# Shaping a minibinder against an Lrp/AsnC ligand binding domain

A lone tryptophan, set in a loop near the end of the chain, was the most distinctive residue of this site on the Lrp/AsnC ligand binding domain-containing protein. An 89-residue minibinder met it with a helix, while the binder's strands lay against a largely hydrophobic sheet of the target. All structures and outcomes described here came from computational prediction, and none from measurement.

Target sequence: MITAIVLLTVEPGRVRTLAEELLTIDGVTECYSVAGPYDLVAMVRVREHEELSDLVTERIASHAGITATETLIAFRAYAKRDLGLVWDIGVD

Starting binder: SVALLMFRVQGNTFVLYMDDEILMIGVVMPNGEAGAVEVDPEEASREEKEEFRAMLDNLARMVDEDPRVSPRIRRLAREMIRRMKRRLQ

Structure prediction before any mutation:
């Protein structure tokens, strides 16, 4: 099971409608309306990375009214500090 | 029990997420690089939990150091971090 955070910007006035539409997609488990540089956050759970790519590109990003997406794919925490970006921020 | 908080600190956009199974920290940096780390408190090793806790501690420090973080966001971030750290005990 792979969990991803999908950050979305949407056209004004479409936030609630798109959130409801996204929740109909298999693999989209939660959707949050947020403030800041993004409008929606979708939590996505799939079994394989290929399913994630297909879901994001074909099911999510294809909706009219979605203007940008950013997909954050979770990695497991390791005892050694050999992860990239997130470890560098978290540990200095 | 599901919670999500998105906020900016020191130019980065952070997403803190927790549900009954996992905790996650996501980040989008000013240069566009992005990533996330997750932990399952019931399955993770002591070392994995300690590393995730260290990331939460560093994030708390970033929040405390950045004067542009509003008092409201500072309170919410501190509370979310505290809740996530309790799950790692």
């Amino acid at each position: 099971m792979i969990t991803a955070i999908v950050l979305l910007t949407v056209e004004p006035g479409r936030v609630r409608t798109l959130a409801e539409e996204l929740l109909t997609i298999d693999g989209v488990t939660e959707c949050y309306s947020v403030a800041g540089p993004y409008d929606l956050v979708a939590m996505v759970r799939v079994r394989e990375h290929e399913e994630l790519s297909d879901l994001v590109t074909e099911r999510i990003a294809s909706h009219a009214g979605i203007t940008a997406t950013e997909t954050l794919i979770a990695f497991r925490a390791y005892a050694k500090r050999d992860l990239g970006l997130v470890w560098d921020i978290g540990v200095d | 029990s599901v919670a999500l908080l998105m906020f900016r600190v020191q130019g980065n956009t952070f997403v803190l997420y927790m549900d009954d199974e996992i905790l996650m920290i996501g980040v989008v940096m000013p240069n566009g690089e992005a990533g996330a780390v997750e932990v399952d408190p019931e399955e993770a090793s002591r070392e994995e939990k300690e590393e995730f806790r260290a990331m939460l501690d560093n994030l708390a420090r970033m929040v405390d150091e950045d004067p542009r973080v509003s008092p409201r966001i500072r309170r919410l971030a501190r509370e979310m971090i505290r809740r996530m750290k309790r799950r790692l005990q």

Each variant carried one binder mutation and was compared with the running best, which was initially the starting binder.

## 1. p.Met29Val

Binder Met29, in the third strand, rested against target Leu85. Shortening it to valine was computed to be neutral, and methionine stayed. Val29 lost that contact and only grazed target Ile89, which suggested that reaching the leucine contributed little.

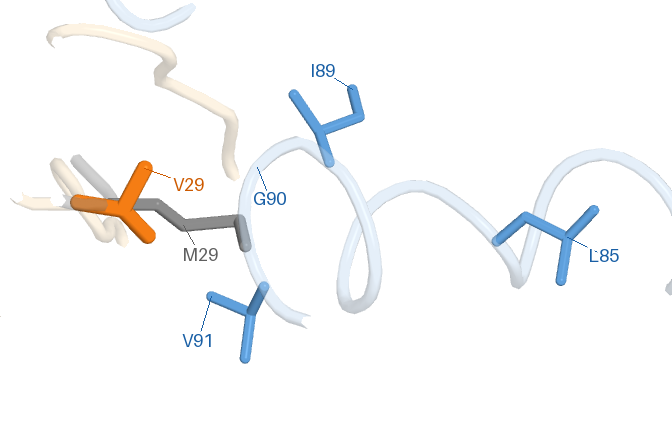
Binder p.Met29Val (old side chain gray, new one orange) with target Leu85, Ile89, Gly90 and Val91 (blue). Throughout, dashed lines are the polar contacts of just the one model drawn; the text follows the consensus of the predictions, so the two can differ.

## 2. p.Glu21Phe

Phenylalanine replaced Glu21, a binder loop residue that formed a salt bridge with target Arg45. The mutation was expected neither to help nor to hurt and was set aside. The ring found no lasting partner, so the salt bridge appeared dispensable. Charge pairs near water often yield little net benefit.

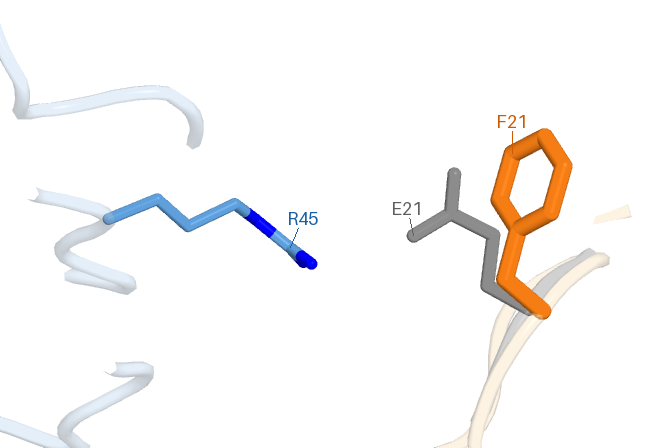
Binder p.Glu21Phe beside target Arg45.

## 3. p.Val2Ser

Near the binder's N-terminus, Val2 only brushed target Glu30 and Tyr32. Serine at this loop position was computed to be favorable, and the variant became the running best. Ser2 formed hydrogen bonds with those same target residues. A small polar side chain probably suited the neighborhood of a carboxylate and a phenolic hydroxyl better than valine's methyl groups did.

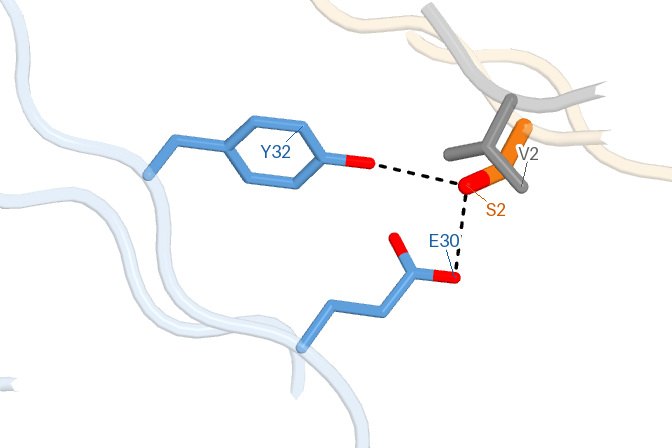
Binder p.Val2Ser with target Glu30 and Tyr32.

## 4. p.Asn58Arg

Asn58, in the binder's first helix, made glancing contact with target Trp87 and Gly90. Mutating it to arginine left the prediction about level, so asparagine remained. Despite its length, Arg58 merely skimmed target Gly90 and found no charged partner. Elsewhere, binder Glu51 came against target Ala79, without evident benefit.

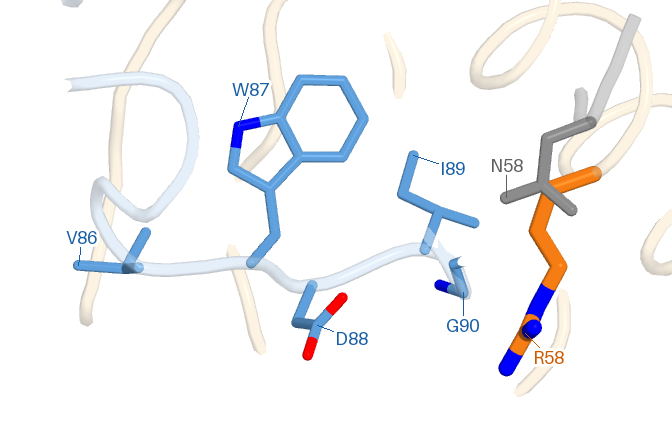
Binder p.Asn58Arg alongside the target stretch from Val86 to Gly90.

## 5. p.Met24Ile

Isoleucine took the place of binder Met24, which sat in the third strand against target Thr3, Ile5 and Ala74. This mutation was expected to help and joined Ser2 in the running best.

Ile24 touched the same target residues, so its partners alone did not explain the gain. Isoleucine is β-branched, favors strands and has less flexibility to lose on burial than methionine, any of which may have mattered. A salt bridge also appeared between binder Glu48 and target Arg76.

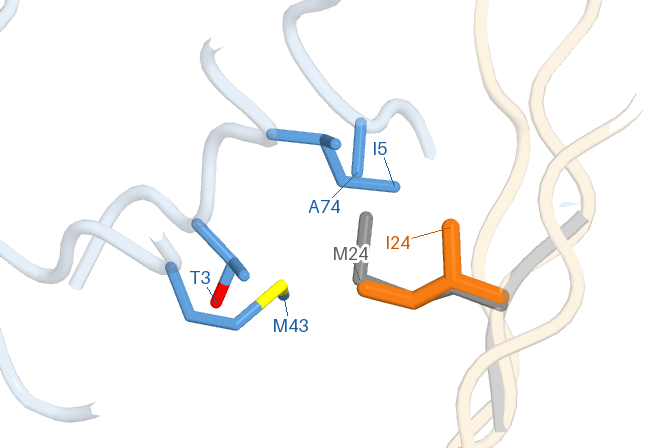
Binder p.Met24Ile among target Thr3, Ile5, Met43 and Ala74.

## 6. p.Met6His

In the binder's first strand, Met6 lay against target Val34 and Tyr38. Histidine here was computed to be strongly unfavorable and was dropped.

His6 nevertheless kept those contacts, added target Gly36 and Pro37, and hydrogen-bonded to the backbone of target Ala35. A likely explanation was that burying a rigid, polar ring in this hydrophobic spot cost more than the added interactions repaid.

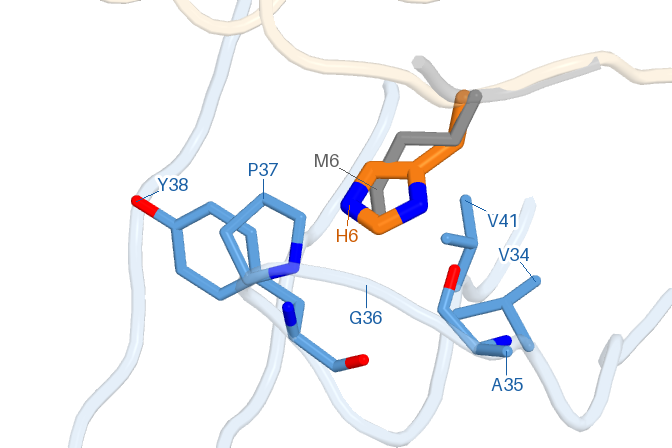
Binder p.Met6His with the target loop from Val34 to Tyr38.

## 7. p.Ala54Gly

Binder Ala54, in the first helix, had no persistent contact with the target. Trimming it to glycine had no appreciable computed effect, and alanine was retained. Gly54 made no lasting contact either, and glycine's usual cost to helix stability was not apparent.

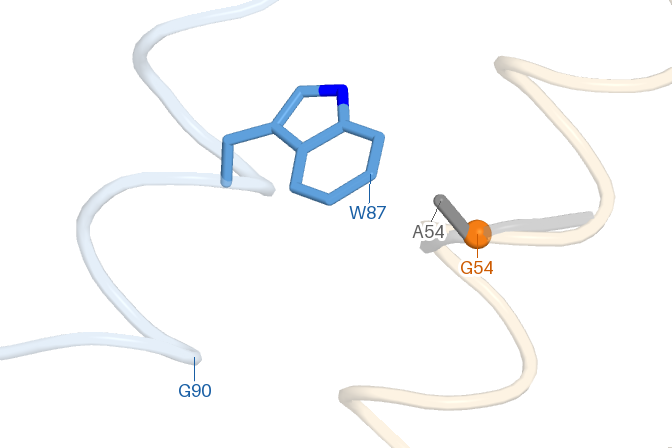
Binder p.Ala54Gly with target Trp87 and Gly90.

## 8. p.Val37Asp

Aspartate replaced Val37 in the binder's fourth strand, where the valine nestled against target Ala77, Leu83 and Val86. The mutation was expected to hurt and was not kept. Asp37 made only faint contact with target Phe75 and Leu83. Lost hydrophobic packing was the probable cause, perhaps together with aspartate's poor fit to strands.

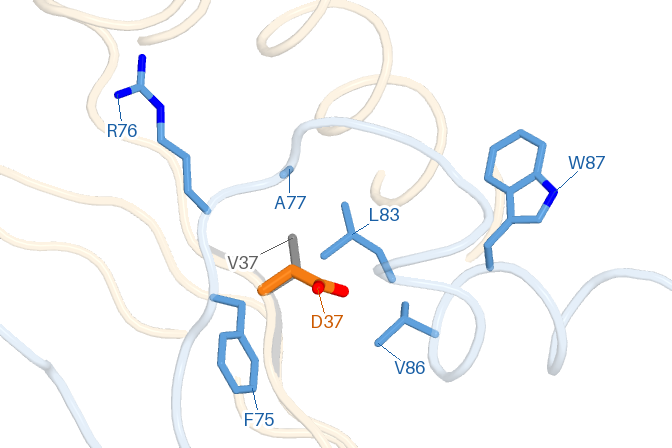
Binder p.Val37Asp near target Phe75, Ala77, Leu83 and Val86.

## 9. p.Ala36Asp

Binder Ala36, also in the fourth strand, sat against target Ala74 and shared a backbone hydrogen bond with target Phe75. Aspartate in its place was computed to be highly unfavorable, leaving the running best unchanged.

The binder could no longer be placed reliably on the target, so no new contacts could be assigned. Backbone pairing holds chains close together, and there was plausibly neither room nor water for a carboxylate where the methyl group had been.

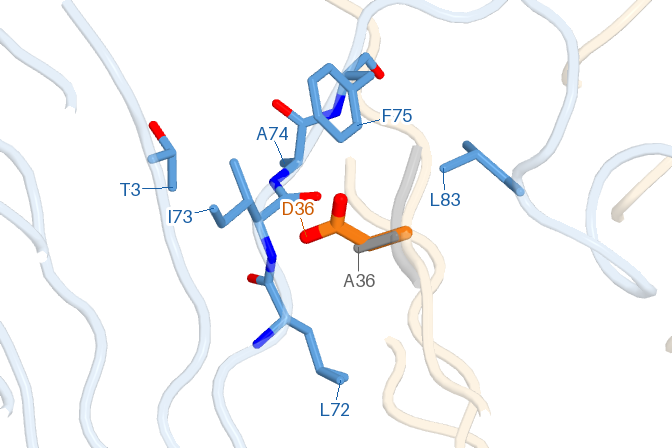
Binder p.Ala36Asp, laid onto the earlier design's pose, with target Thr3, Leu72, Ala74 and Phe75.

## 10. p.Val37Ser

This variant put serine at binder Val37, the neighbor of target Ala77, Leu83 and Val86. The computed effect was unfavorable, and valine stayed. Ser37 scarcely reached target Phe75 and Leu83, and binder Asp19 lost its salt bridge to target Arg45. Since uncharged serine shared aspartate's outcome, the common problem was more likely the removal of a hydrophobic, strand-favoring valine than the addition of charge.

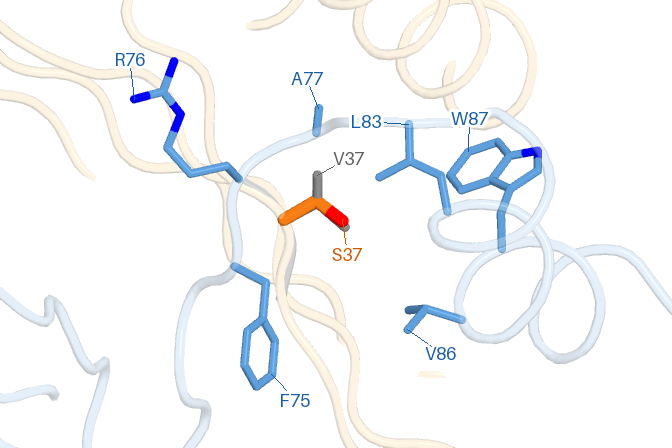
Binder p.Val37Ser near target Phe75, Ala77, Leu83 and Val86.

## 11. p.Leu4Phe

Leu4, in the binder's first strand, fitted against target Tyr32 and Val41. Enlarging it to phenylalanine was expected to hurt severely, and the variant was discarded. Phe4 had the same partners, so the contacts gave no clear explanation. Shape may have been responsible, with a broad, flat ring fitting poorly in a space that suited leucine.

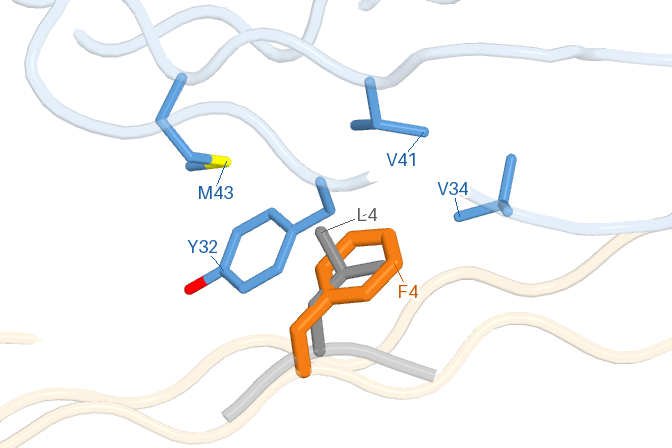
Binder p.Leu4Phe with target Tyr32, Val34, Val41 and Met43.

## 12. p.Asp19Thr

Threonine replaced the binder loop residue Asp19, which paired with target Arg45 but also lay near the like charge of target Glu30. The result was computed to be neutral and was not carried forward.

Thr19 had no stable partner. Binder Glu21 and Ile22 also lost contact with target Arg45 and Thr3, respectively, while binder Ala34 reached target Leu72 and binder Leu59 reached target Trp87. These losses may have offset the new packing and the relief from repulsion.

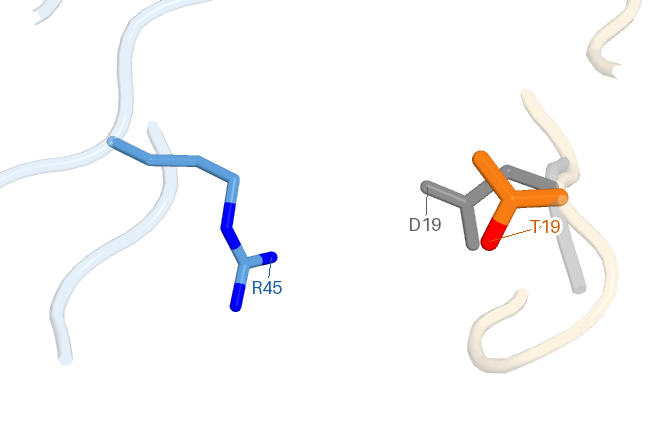
Binder p.Asp19Thr beside target Arg45.

## 13. p.Asn58Leu

In the running best at this stage, binder Asn58 had no consistent target contact. Leucine there was expected to make little difference and was not adopted. Leu58 did settle against target Gly90, but a glycine offers little surface to bury, which may explain the absence of a gain.

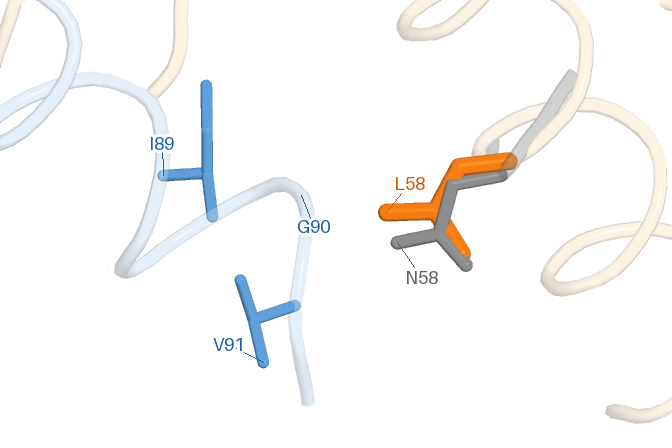
Binder p.Asn58Leu with target Ile89, Gly90 and Val91.

## 14. p.Glu21Asp

Binder Glu21, still bridged to target Arg45, was shortened to aspartate. Neither benefit nor harm was computed, so glutamate remained. Asp21 kept the charge but hardly reached the arginine, while binder Asn58 gained contact with target Trp87. Again, little seemed to depend on this salt bridge.

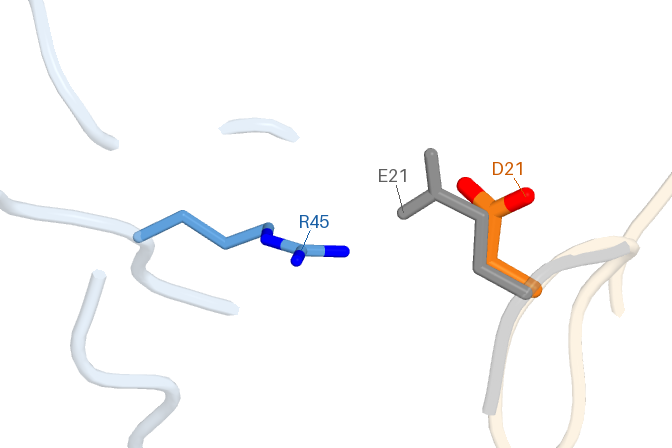
Binder p.Glu21Asp beside target Arg45.

## 15. p.Glu51Val

Valine replaced Glu51, which leaned on target Trp87 from the binder's first helix. The mutation was computed to be favorable and entered the running best alongside Ser2 and Ile24.

Val51 engaged a different patch, made of target Ala79, Lys80 and Leu83, and binder Val37 gained contact with target Phe75. Alanine, leucine and the methylene chain of lysine all offer nonpolar surface, which a compact hydrophobic side chain could probably cover without the cost of stripping water from a charge.

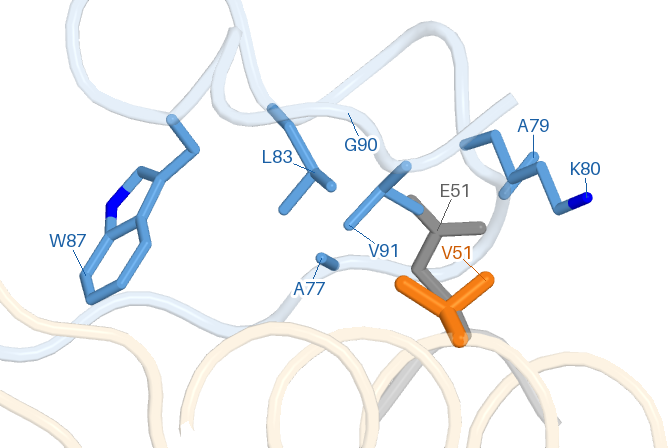
Binder p.Glu51Val among target Ala79, Lys80, Leu83 and Trp87.

## 16. p.Ile25Val

From the third strand, binder Ile25 touched target Trp87. Valine, one carbon smaller, was expected to leave matters much as they were, and isoleucine was kept. Val25 fell short of the tryptophan, but binder Phe14 picked up target Ile89 and binder Val37 picked up target Leu83, possibly in compensation.

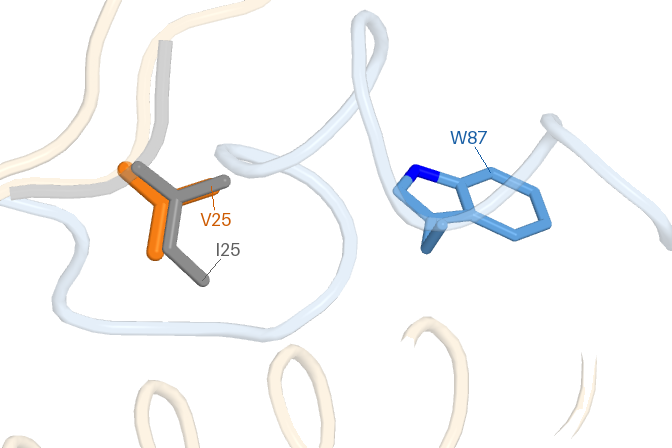
Binder p.Ile25Val beside target Trp87.

## 17. p.Glu21Val

Binder Glu21, the salt-bridge partner of target Arg45, was mutated to valine. With a neutral computed effect, the variant did not displace the running best. Val21 held no regular contact with the target. Aromatic, shorter acidic and branched replacements had now all been tolerated, suggesting a peripheral position.

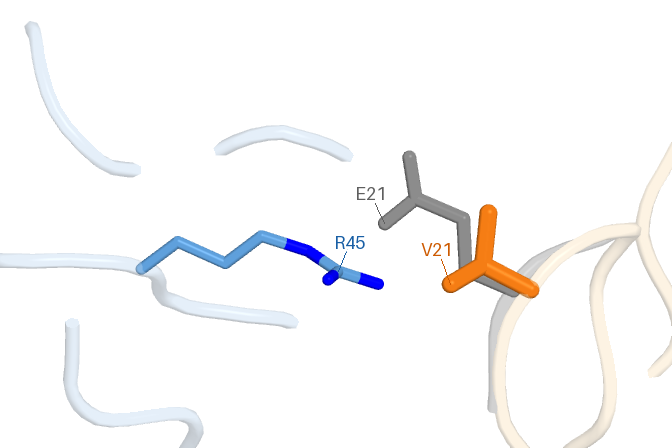
Binder p.Glu21Val beside target Arg45.

## 18. p.Ala54Gln

Glutamine replaced binder Ala54, which by now lightly touched target Val91. This was expected neither to help nor to hurt, and alanine stayed. Gln54 only brushed target Lys80. Together with the glycine variant, this suggested that the position lay too far toward the rim for size to matter much.

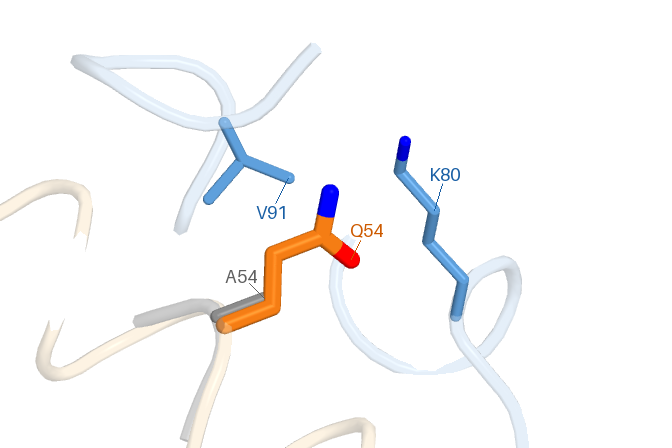
Binder p.Ala54Gln with target Lys80 and Val91.

## 19. p.Ala3Pro

Ala3, at the start of the binder's first strand, grazed target Tyr32. Proline here was computed to be roughly neutral and was not retained.

Pro3 made no sustained contact, and binder Ser2 lost its hydrogen bonds to target Glu30 and Tyr32. The earlier gain from serine may therefore have owed something to removing valine, or proline may have offset the loss by stiffening the chain.

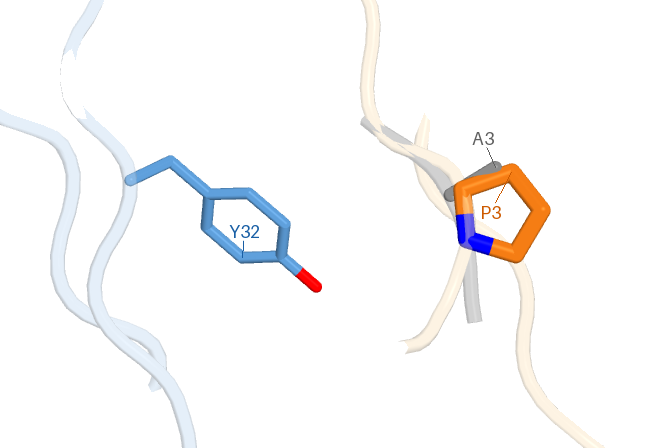
Binder p.Ala3Pro beside target Tyr32.

## The overall best design

The best design combined p.Val2Ser, p.Met24Ile and p.Glu51Val. It was computed to be far more favorable than the starting binder, and its interface was predicted with confidence.

Final sequence: SSALLMFRVQGNTFVLYMDDEILIIGVVMPNGEAGAVEVDPEEASREEKEVFRAMLDNLARMVDEDPRVSPRIRRLAREMIRRMKRRLQ

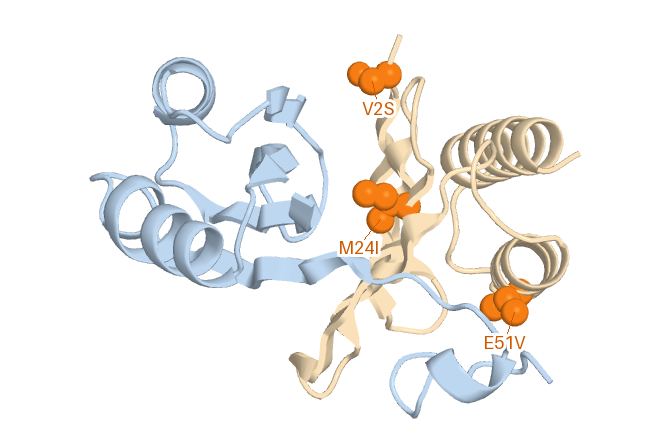
The final complex, with the target pale blue, the binder pale orange, and binder Ser2, Ile24 and Val51 as orange spheres.

## What this target wanted from a binder

The predictions favored a closely fitted hydrophobic interface around a stretch of paired backbone, where binder Ala36 and Glu38 hydrogen-bonded to target Phe75. The preferred side chains there were a small alanine at binder position 36 and a nonpolar valine at 37. Across the target's sheet and adjoining loop, the predictions favored binder Leu4 against target Tyr32 and Val41, flexible binder Met6 against target Val34 and Tyr38, and branched binder Ile24 against target Ile5 and Ala74.

On the binder's helix, compact, hydrophobic Val51 was preferred facing target Ala79, Lys80 and Leu83. Binder Phe14, Ile25, Val27 and Met55 surrounded target Trp87, although shortening Ile25 was tolerated. Beside target Glu30 and Tyr32, a small polar residue was favored at binder position 2.

The mutations tried at binder positions 3, 19, 21, 29, 54 and 58 made little computed difference, and salt bridges to target Arg45 appeared optional. What the predictions argued against in the binder was a larger, charged residue at 36, a polar residue at 37, and a ring at 4 or 6, even when that ring preserved or added contacts.